# A nanobody against a DUF1840 protein, change by change

The target is a DUF1840 domain-containing protein from Gammaproteobacteria. The site considered here combines strands and loops near its N-terminus with neighbouring helices, and the binder is a nanobody.

Target sequence: MLVTFKTKYYSEITLFGHIATHLLNIMGHSGTVPGAFRPEELPAALQKLMIAVDDKTNMTTDTTIDDDNDDEHDVSLRSRALPVIALLQSAIDANVNVMWE

Starting nanobody: DVQLVESGGGLVQPGGSLRLSCAASGFTSSIFETGWFRQAPGKEREFIGAISSSTGSIYYEVSEKGRFTISRDNSKNTLYLQMNSLRPEDTAVYYCAAEVLPNLRNISVYWGQGTLVTVSS

The predicted pose of the binder on its target:
């Protein structure tokens, strides 16, 4: 499916559903569609997403766990997360909801 | 802008096969993923799967039991959908869609016009 993130003062962001669900899971949401973050929930969601983006940027190798260490796939997720971060920040600054459907 | 053109639809008997194509043109370097959707009459648009432009990783929706295969030809900016063992319930308009990231502040999806697949005896 497609998922569109919306807030009052920022352009809509439309993603393929599997990508949107992944980003929502990172933000601490189950990924159910439709859904919303209230303004008071946005700072925590933003922080989680920013930590995940920064963690992948500064990620050490997975030698301690010995699982798949395929970092090239994370670059495209990180690139998608940046516009969503900007949308969340706009909503925080304006004290408005973020919704997706 | 990105433009997408589907082709390869048509009438096929149950058990048959079709290969759909999606040709991309325009600012194709801004495409992050390209994928296939379908919409049967009176139903919501259904996601089939997508391929990442950067990694070539393919994601399939859970219900796709291996009858459908996504591939691409990087030299021609063409996405394919191979459909085998077709059934009447596969009758739908099939759409190509591209997830486009033209800059760090915007993501949107561009659609083709669709190609009709009819599975009927």
């Amino acid at each position: 499916m497609l998922v569109t993130f919306k807030t009052k003062y920022y352009s809509e962001i439309t993603l393929f559903g599997h990508i949107a669900t992944h980003l929502l899971n990172i933000m601490g949401h189950s990924g159910t569609v439709p859904g919303a973050f209230r303004p008071e929930e946005l700072p925590a969601a933003l922080q989680k997403l920013m930590i995940a983006v920064d963690d992948k940027t500064n990620m050490t190798t997975d030698t301690t766990i010995d699982d798949d260490n395929d970092d090239e796939h994370d670059v495209s997720l990180r690139s998608r997360a940046l516009p969503v971060i900007a949308l969340l920040q706009s909503a925080i600054d304006a004290n408005v909801n973020v919704m997706w459907e | 802008d990105v433009q997408l053109v589907e082709s390869g639809g048509g009438l096929v008997q149950p058990g048959g096969s079709l290969r759909l194509s999606c040709a991309a043109s325009g600012f194709t370097s801004s495409i992050f993923e390209t994928g296939w959707f379908r919409q049967a009459p009176g139903k919501e648009r259904e996601f089939i799967g997508a391929i990442s432009s950067s990694t070539g990783s393919i994601y399939y929706e859970v219900s796709e039991k291996g009858r459908f295969t996504i591939s691409r030809d990087n030299s021609k900016n063409t996405l394919y959908l191979q459909m085998n063992s077709l059934r009447p319930e596969d009758t739908a308009v099939y759409y190509c869609a591209a997830e486009v990231l033209p800059n760090l502040r915007n993501i949107s999806v561009y659609w083709g016009q669709g190609t009709l697949v009819t599975v009927s005896s």

Every structure below is computed, and every gain, loss or tie is an estimate rather than a measurement. Residues are numbered sequentially along each chain, without an antibody numbering scheme. Each mutant is built on the running best, initially the starting nanobody, and compared with it.

## CDR3 and its neighbours around target F16

The first mutant combines Y59L in CDR2 with E99I in CDR3, and predicted affinity is far lower. In the starting design, binder Y59 rests against target H18. Binder E99 lies against target L15, F16 and R80, hydrogen-bonding to the F16 backbone and forming a salt bridge with R80. Isoleucine can make neither polar interaction, a plausible cause of the drop, but the mutant cannot be placed reliably and Y59L may contribute.

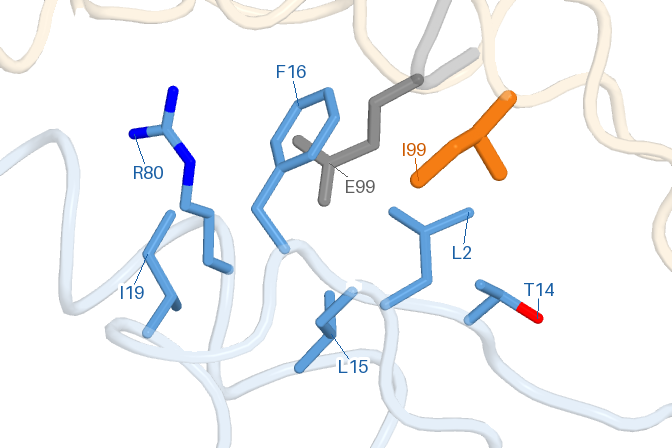
E99I is shown near target L15, F16 and R80, with the old side chain gray, the new one orange and target residues blue. The close-ups each come from a single predicted structure, whose polar contacts are dashed; a bond that most other predictions lack is treated as absent in the text.

Pairing T34W in CDR1 with E99Y gives lower predicted affinity. Binder T34 only grazes target F16, and tryptophan needs much more room, while tyrosine at 99 removes the charge that complements target R80. Crowding and lost charge are both possible causes, though the modelled complex is too uncertain to tell.

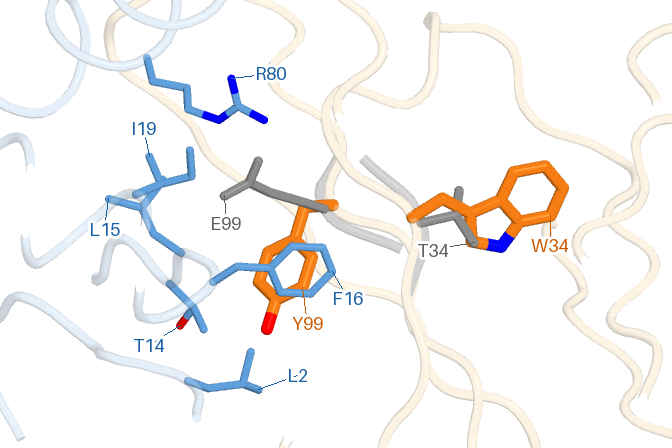
E99Y and T34W are overlaid on the earlier pose, near target L15, F16 and R80.

## The middle of CDR3

R105K leaves predicted affinity about the same. Binder R105 hydrogen-bonds through its backbone to target Y10, which the lysine only brushes. Binder E99 and L101 also lose their packing against target R80 and S79, respectively. Lysine keeps the positive charge, but the contacts do not explain why these losses cost so little. The starting design remains the running best.

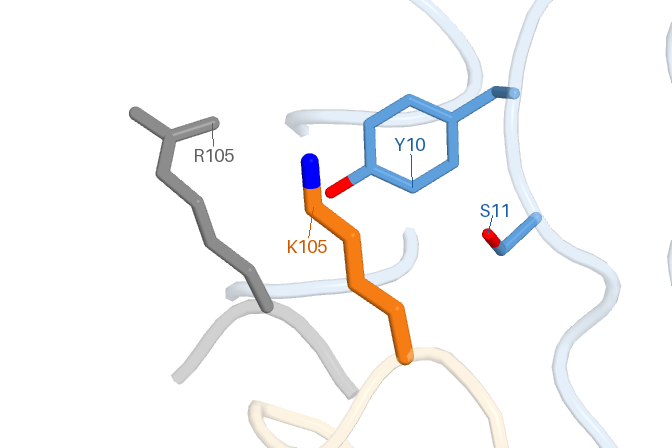
R105K is shown beside target Y10 and S11, with the old binder overlaid on the new pose.

With L104P, predicted affinity is higher. Leucine and proline both make only glancing contact with target L82 and P83, but neighbouring binder R105 now settles against target Y10. Proline restricts the backbone, so it may hold CDR3 in a shape that suits the site. This mutant becomes the running best.

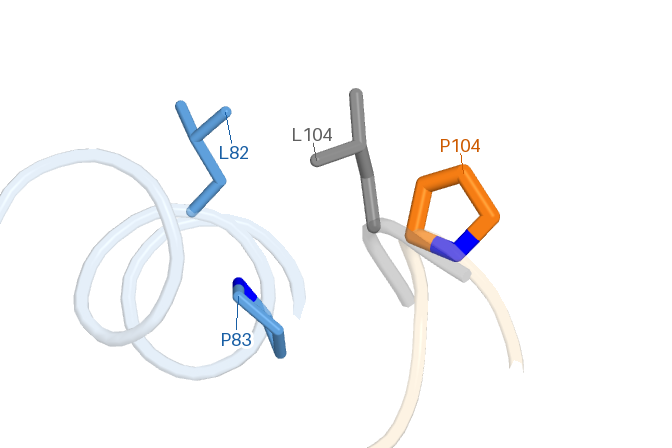
L104P is shown beside target L82 and P83.

## CDR1 and CDR3 along the target's helices and strands

F32S in CDR1 and R105V together lower predicted affinity. The ring of binder F32 covers target S76, S79 and R80, whereas serine scarcely reaches R80. Valine at 105 loses the hydrogen bond and close packing with target Y10, and binder V109 loses its packing against target F16. Both changes thin the interface, so neither can take all the blame.

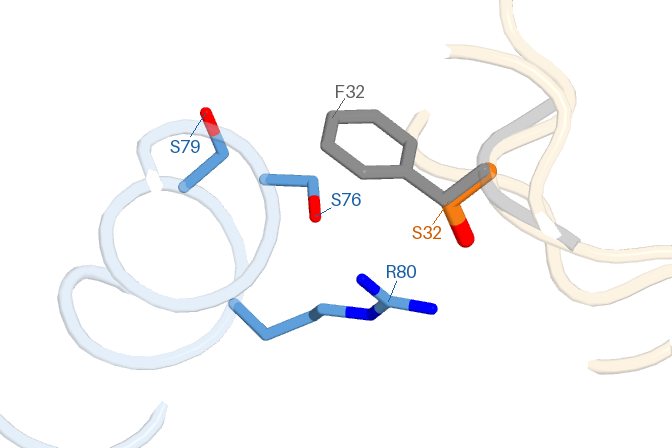
F32S is shown with target S76, S79 and R80.

For E33I in CDR1 with P104V, predicted affinity is far lower. Binder E33 sits against target F16 and I19, hydrogen-bonds to H18 and forms a salt bridge with R80. Isoleucine offers nothing to those polar partners, and valine gives up the helpful proline. No dependable pose emerges to show what replaces the old contacts.

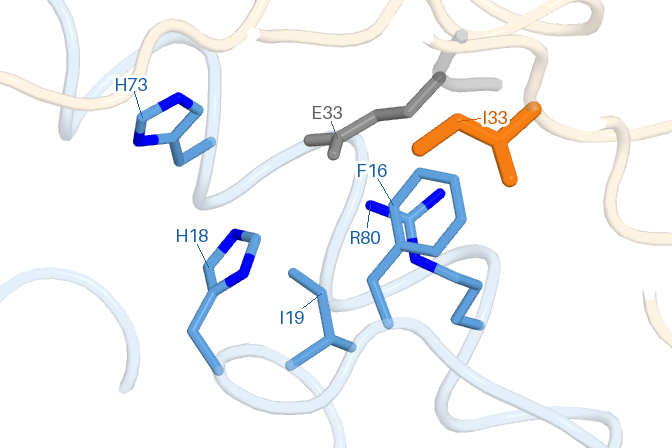
E33I is shown among target F16, H18, I19 and R80.

Combining F32N with V109I in CDR3 leaves predicted affinity essentially unchanged. Binder N32 keeps contact with target R80 but gives up S76 and S79, while binder I109 keeps target L2 and T14 but gives up F16. Elsewhere, target F16 gains binder F47 as a partner and loses A97, and binder E61 loses its hydrogen bond to the target M1 backbone. The interface seems to absorb this rearrangement, and neither change is kept.

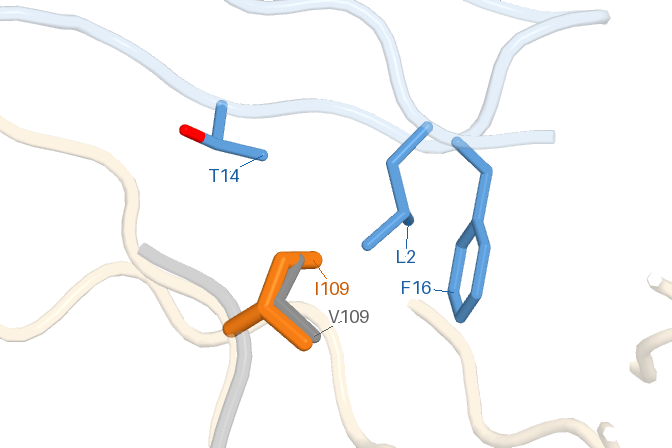
V109I is shown beside target L2, T14 and F16.

The mutant carrying E33F and the CDR3 change N106H has far lower predicted affinity. Binder N106 only skims target E12, I13 and P83, whereas a phenylalanine at 33 cannot reproduce glutamate's bonds to target H18 and R80. That makes E33F the likelier cause, although it is not tested alone and the new pose is unreliable.

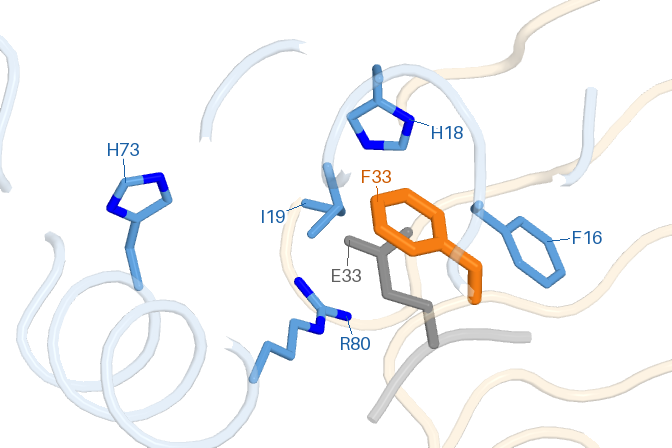
E33F is shown among target F16, H18, I19 and R80.

## The base of CDR3 and nearby CDR2

When E99Y is paired with S108A in CDR3, predicted affinity is far lower. Binder S108 has only marginal contact with target T14, so suspicion falls on exchanging E99, and its salt bridge to target R80, for a bulky neutral ring. The mutant's own contacts cannot be read with confidence.

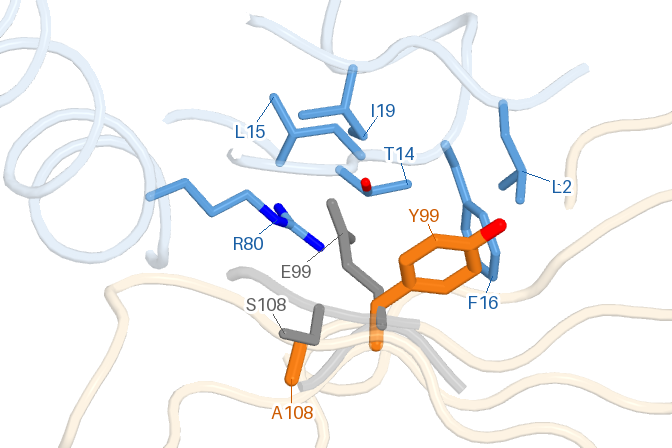
E99Y and S108A are overlaid on the earlier pose, near target T14, F16 and R80.

A50N in CDR2 with E99W sends predicted affinity much lower. Binder A50 and E99 both lie against target F16. Larger side chains may crowd that ring, and tryptophan cannot form a salt bridge with target R80. This reasoning rests on the old contacts, since the mutant has no trustworthy pose.

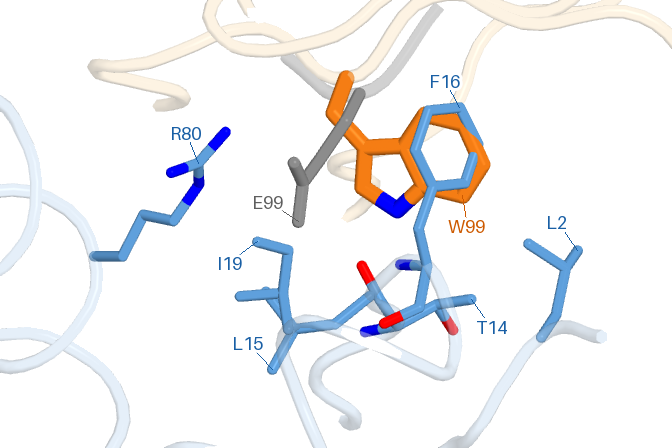
E99W is overlaid on the earlier pose, near target L15, F16 and R80.

## Around target R80 and the stretch from Y10 to F16

F32L with N106L yields higher predicted affinity. Binder L32 retains target R80 but no longer covers S76 and S79. Binder L106 lightly touches target S11 and P83, where asparagine skimmed E12, I13 and P83. A nonpolar residue may suit the surroundings of P83, but the contacts offer no clear explanation. Both changes join L104P in the running best.

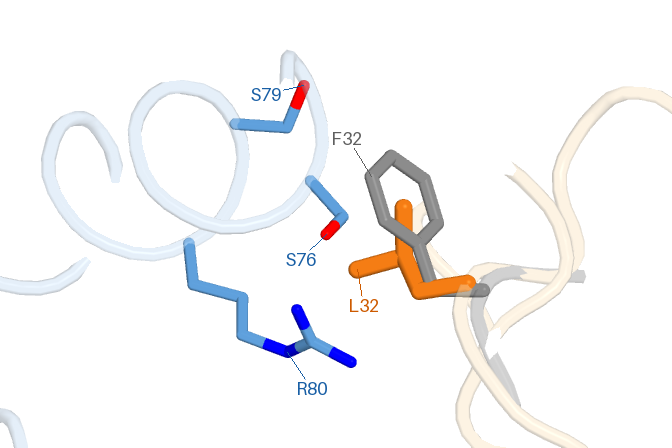
F32L is shown with target S76, S79 and R80.

After R105L and S108N, predicted affinity is lower. Binder L105 preserves the hydrogen bond to target Y10, as a backbone interaction allows, but loses the packing against it. Binder N108 remains peripheral, adding a faint contact with target E12 to that with T14. Lost Y10 packing may matter, as it may with R105V, though neither change is tested alone.

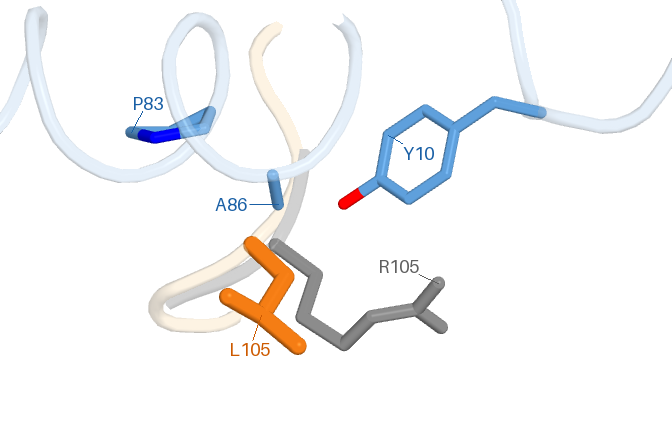
R105L is shown with target Y10, P83 and A86.

A50S combined with I107G in CDR3 lowers predicted affinity. Serine at 50 still meets target F16. Binder I107, however, nestles among target I13, L15, R80 and P83 and bonds backbone to backbone with T14, while glycine holds no lasting contact. Binder R105 also lets go of target Y10, and binder E33 of target I19. New contacts appear, including a hydrogen bond from binder S108 to the target T14 backbone, but they apparently cannot offset a missing hydrophobic anchor and a more flexible loop.

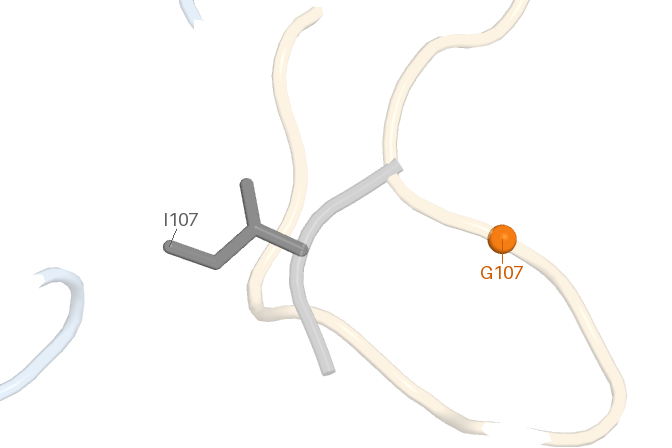
I107G is shown with the old binder overlaid on the new pose.

With E99N and L106I, predicted affinity is far lower. Binder I106 makes the same light contacts as leucine. Binder N99 still touches target F16 and hydrogen-bonds to its backbone, even adding a bond to the T14 backbone. Gone are the salt bridge to target R80, the packing against target L15, and binder V109's contact with target F16. The comparison suggests that hydrogen bonds at 99 cannot substitute for glutamate's charge and reach.

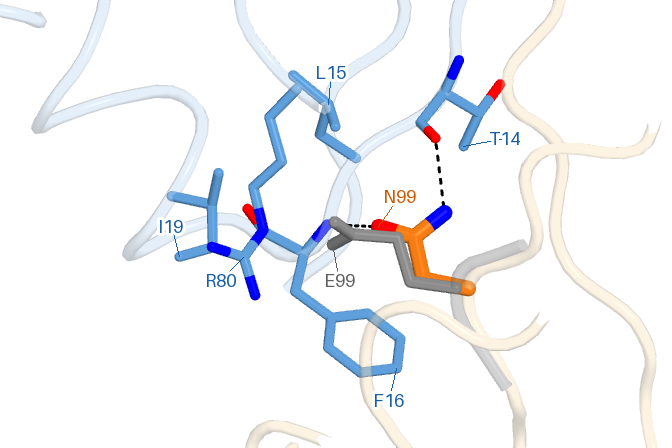
E99N is shown among target T14, L15, F16 and R80.

## The helical face from target S76 to R80

L32Q with S54Y in CDR2 makes little difference to predicted affinity. Glutamine lies against target R80 as leucine does, and tyrosine turns a slight contact with target S76 into a firm one. Binder E33 gains packing against target R80, while binder V109 loses it against target F16. The added contact brings no clear benefit, and the running best stands.

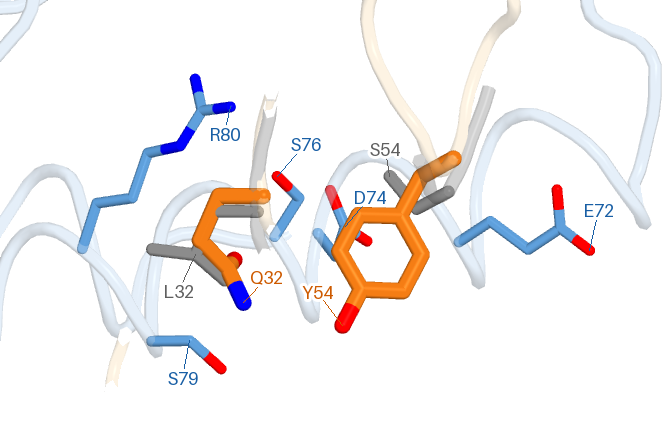
S54Y and L32Q are shown near target E72, S76, S79 and R80.

L32F together with P102V in CDR3 gives higher predicted affinity, and both changes are kept. The restored phenylalanine reaches target S79 as well as R80, although binder I107 loses its packing against target I13. Neither proline nor valine at 102 touches the target consistently, so any effect there probably comes through loop shape. Since both F32L and its reversal occur in improved mutants, their companion changes may matter more than the choice at 32.

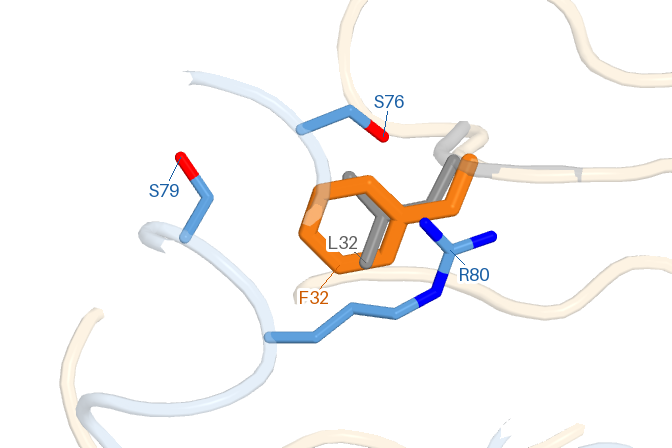
L32F is shown with target S76, S79 and R80.

## The whole interface

The best design overall differs from the start by P102V, L104P and N106L, all in CDR3 and none in close contact with the target. Its predicted affinity is far higher than the start's, and its interface is modelled with confidence.

Final nanobody: DVQLVESGGGLVQPGGSLRLSCAASGFTSSIFETGWFRQAPGKEREFIGAISSSTGSIYYEVSEKGRFTISRDNSKNTLYLQMNSLRPEDTAVYYCAAEVLVNPRLISVYWGQGTLVTVSS

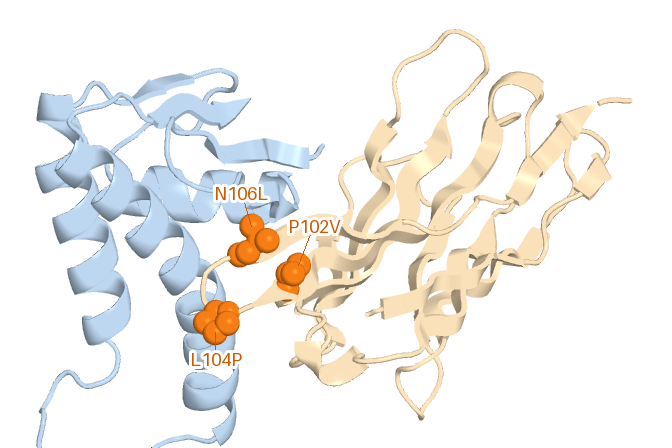
The final complex is shown with the target pale blue, the binder pale orange and side chains that differ from the start as orange spheres.

The predictions favor glutamates at binder positions 33 and 99, both paired with target R80 and hydrogen-bonded to target H18 and the F16 backbone, respectively. They also favor a hydrophobic anchor such as isoleucine at 107, alongside the target strand at T14, and a long basic side chain at 105, next to target Y10. Binder F37, F47, A50, A97, V109 and W111 form a nonpolar surface over target M1, L2 and F16, although most of these positions are not varied.

Binder position 32 is more forgiving, accepting several side chains that reach target R80. In the middle of CDR3, the predictions favor proline at 104 and, less certainly, valine at 102 and leucine at 106. The changes to avoid, judging from paired mutants, are neutral or bulky replacements for either glutamate, glycine at 107, shorter aliphatic residues at 105, and possibly extra bulk at 34 or 50 beside target F16.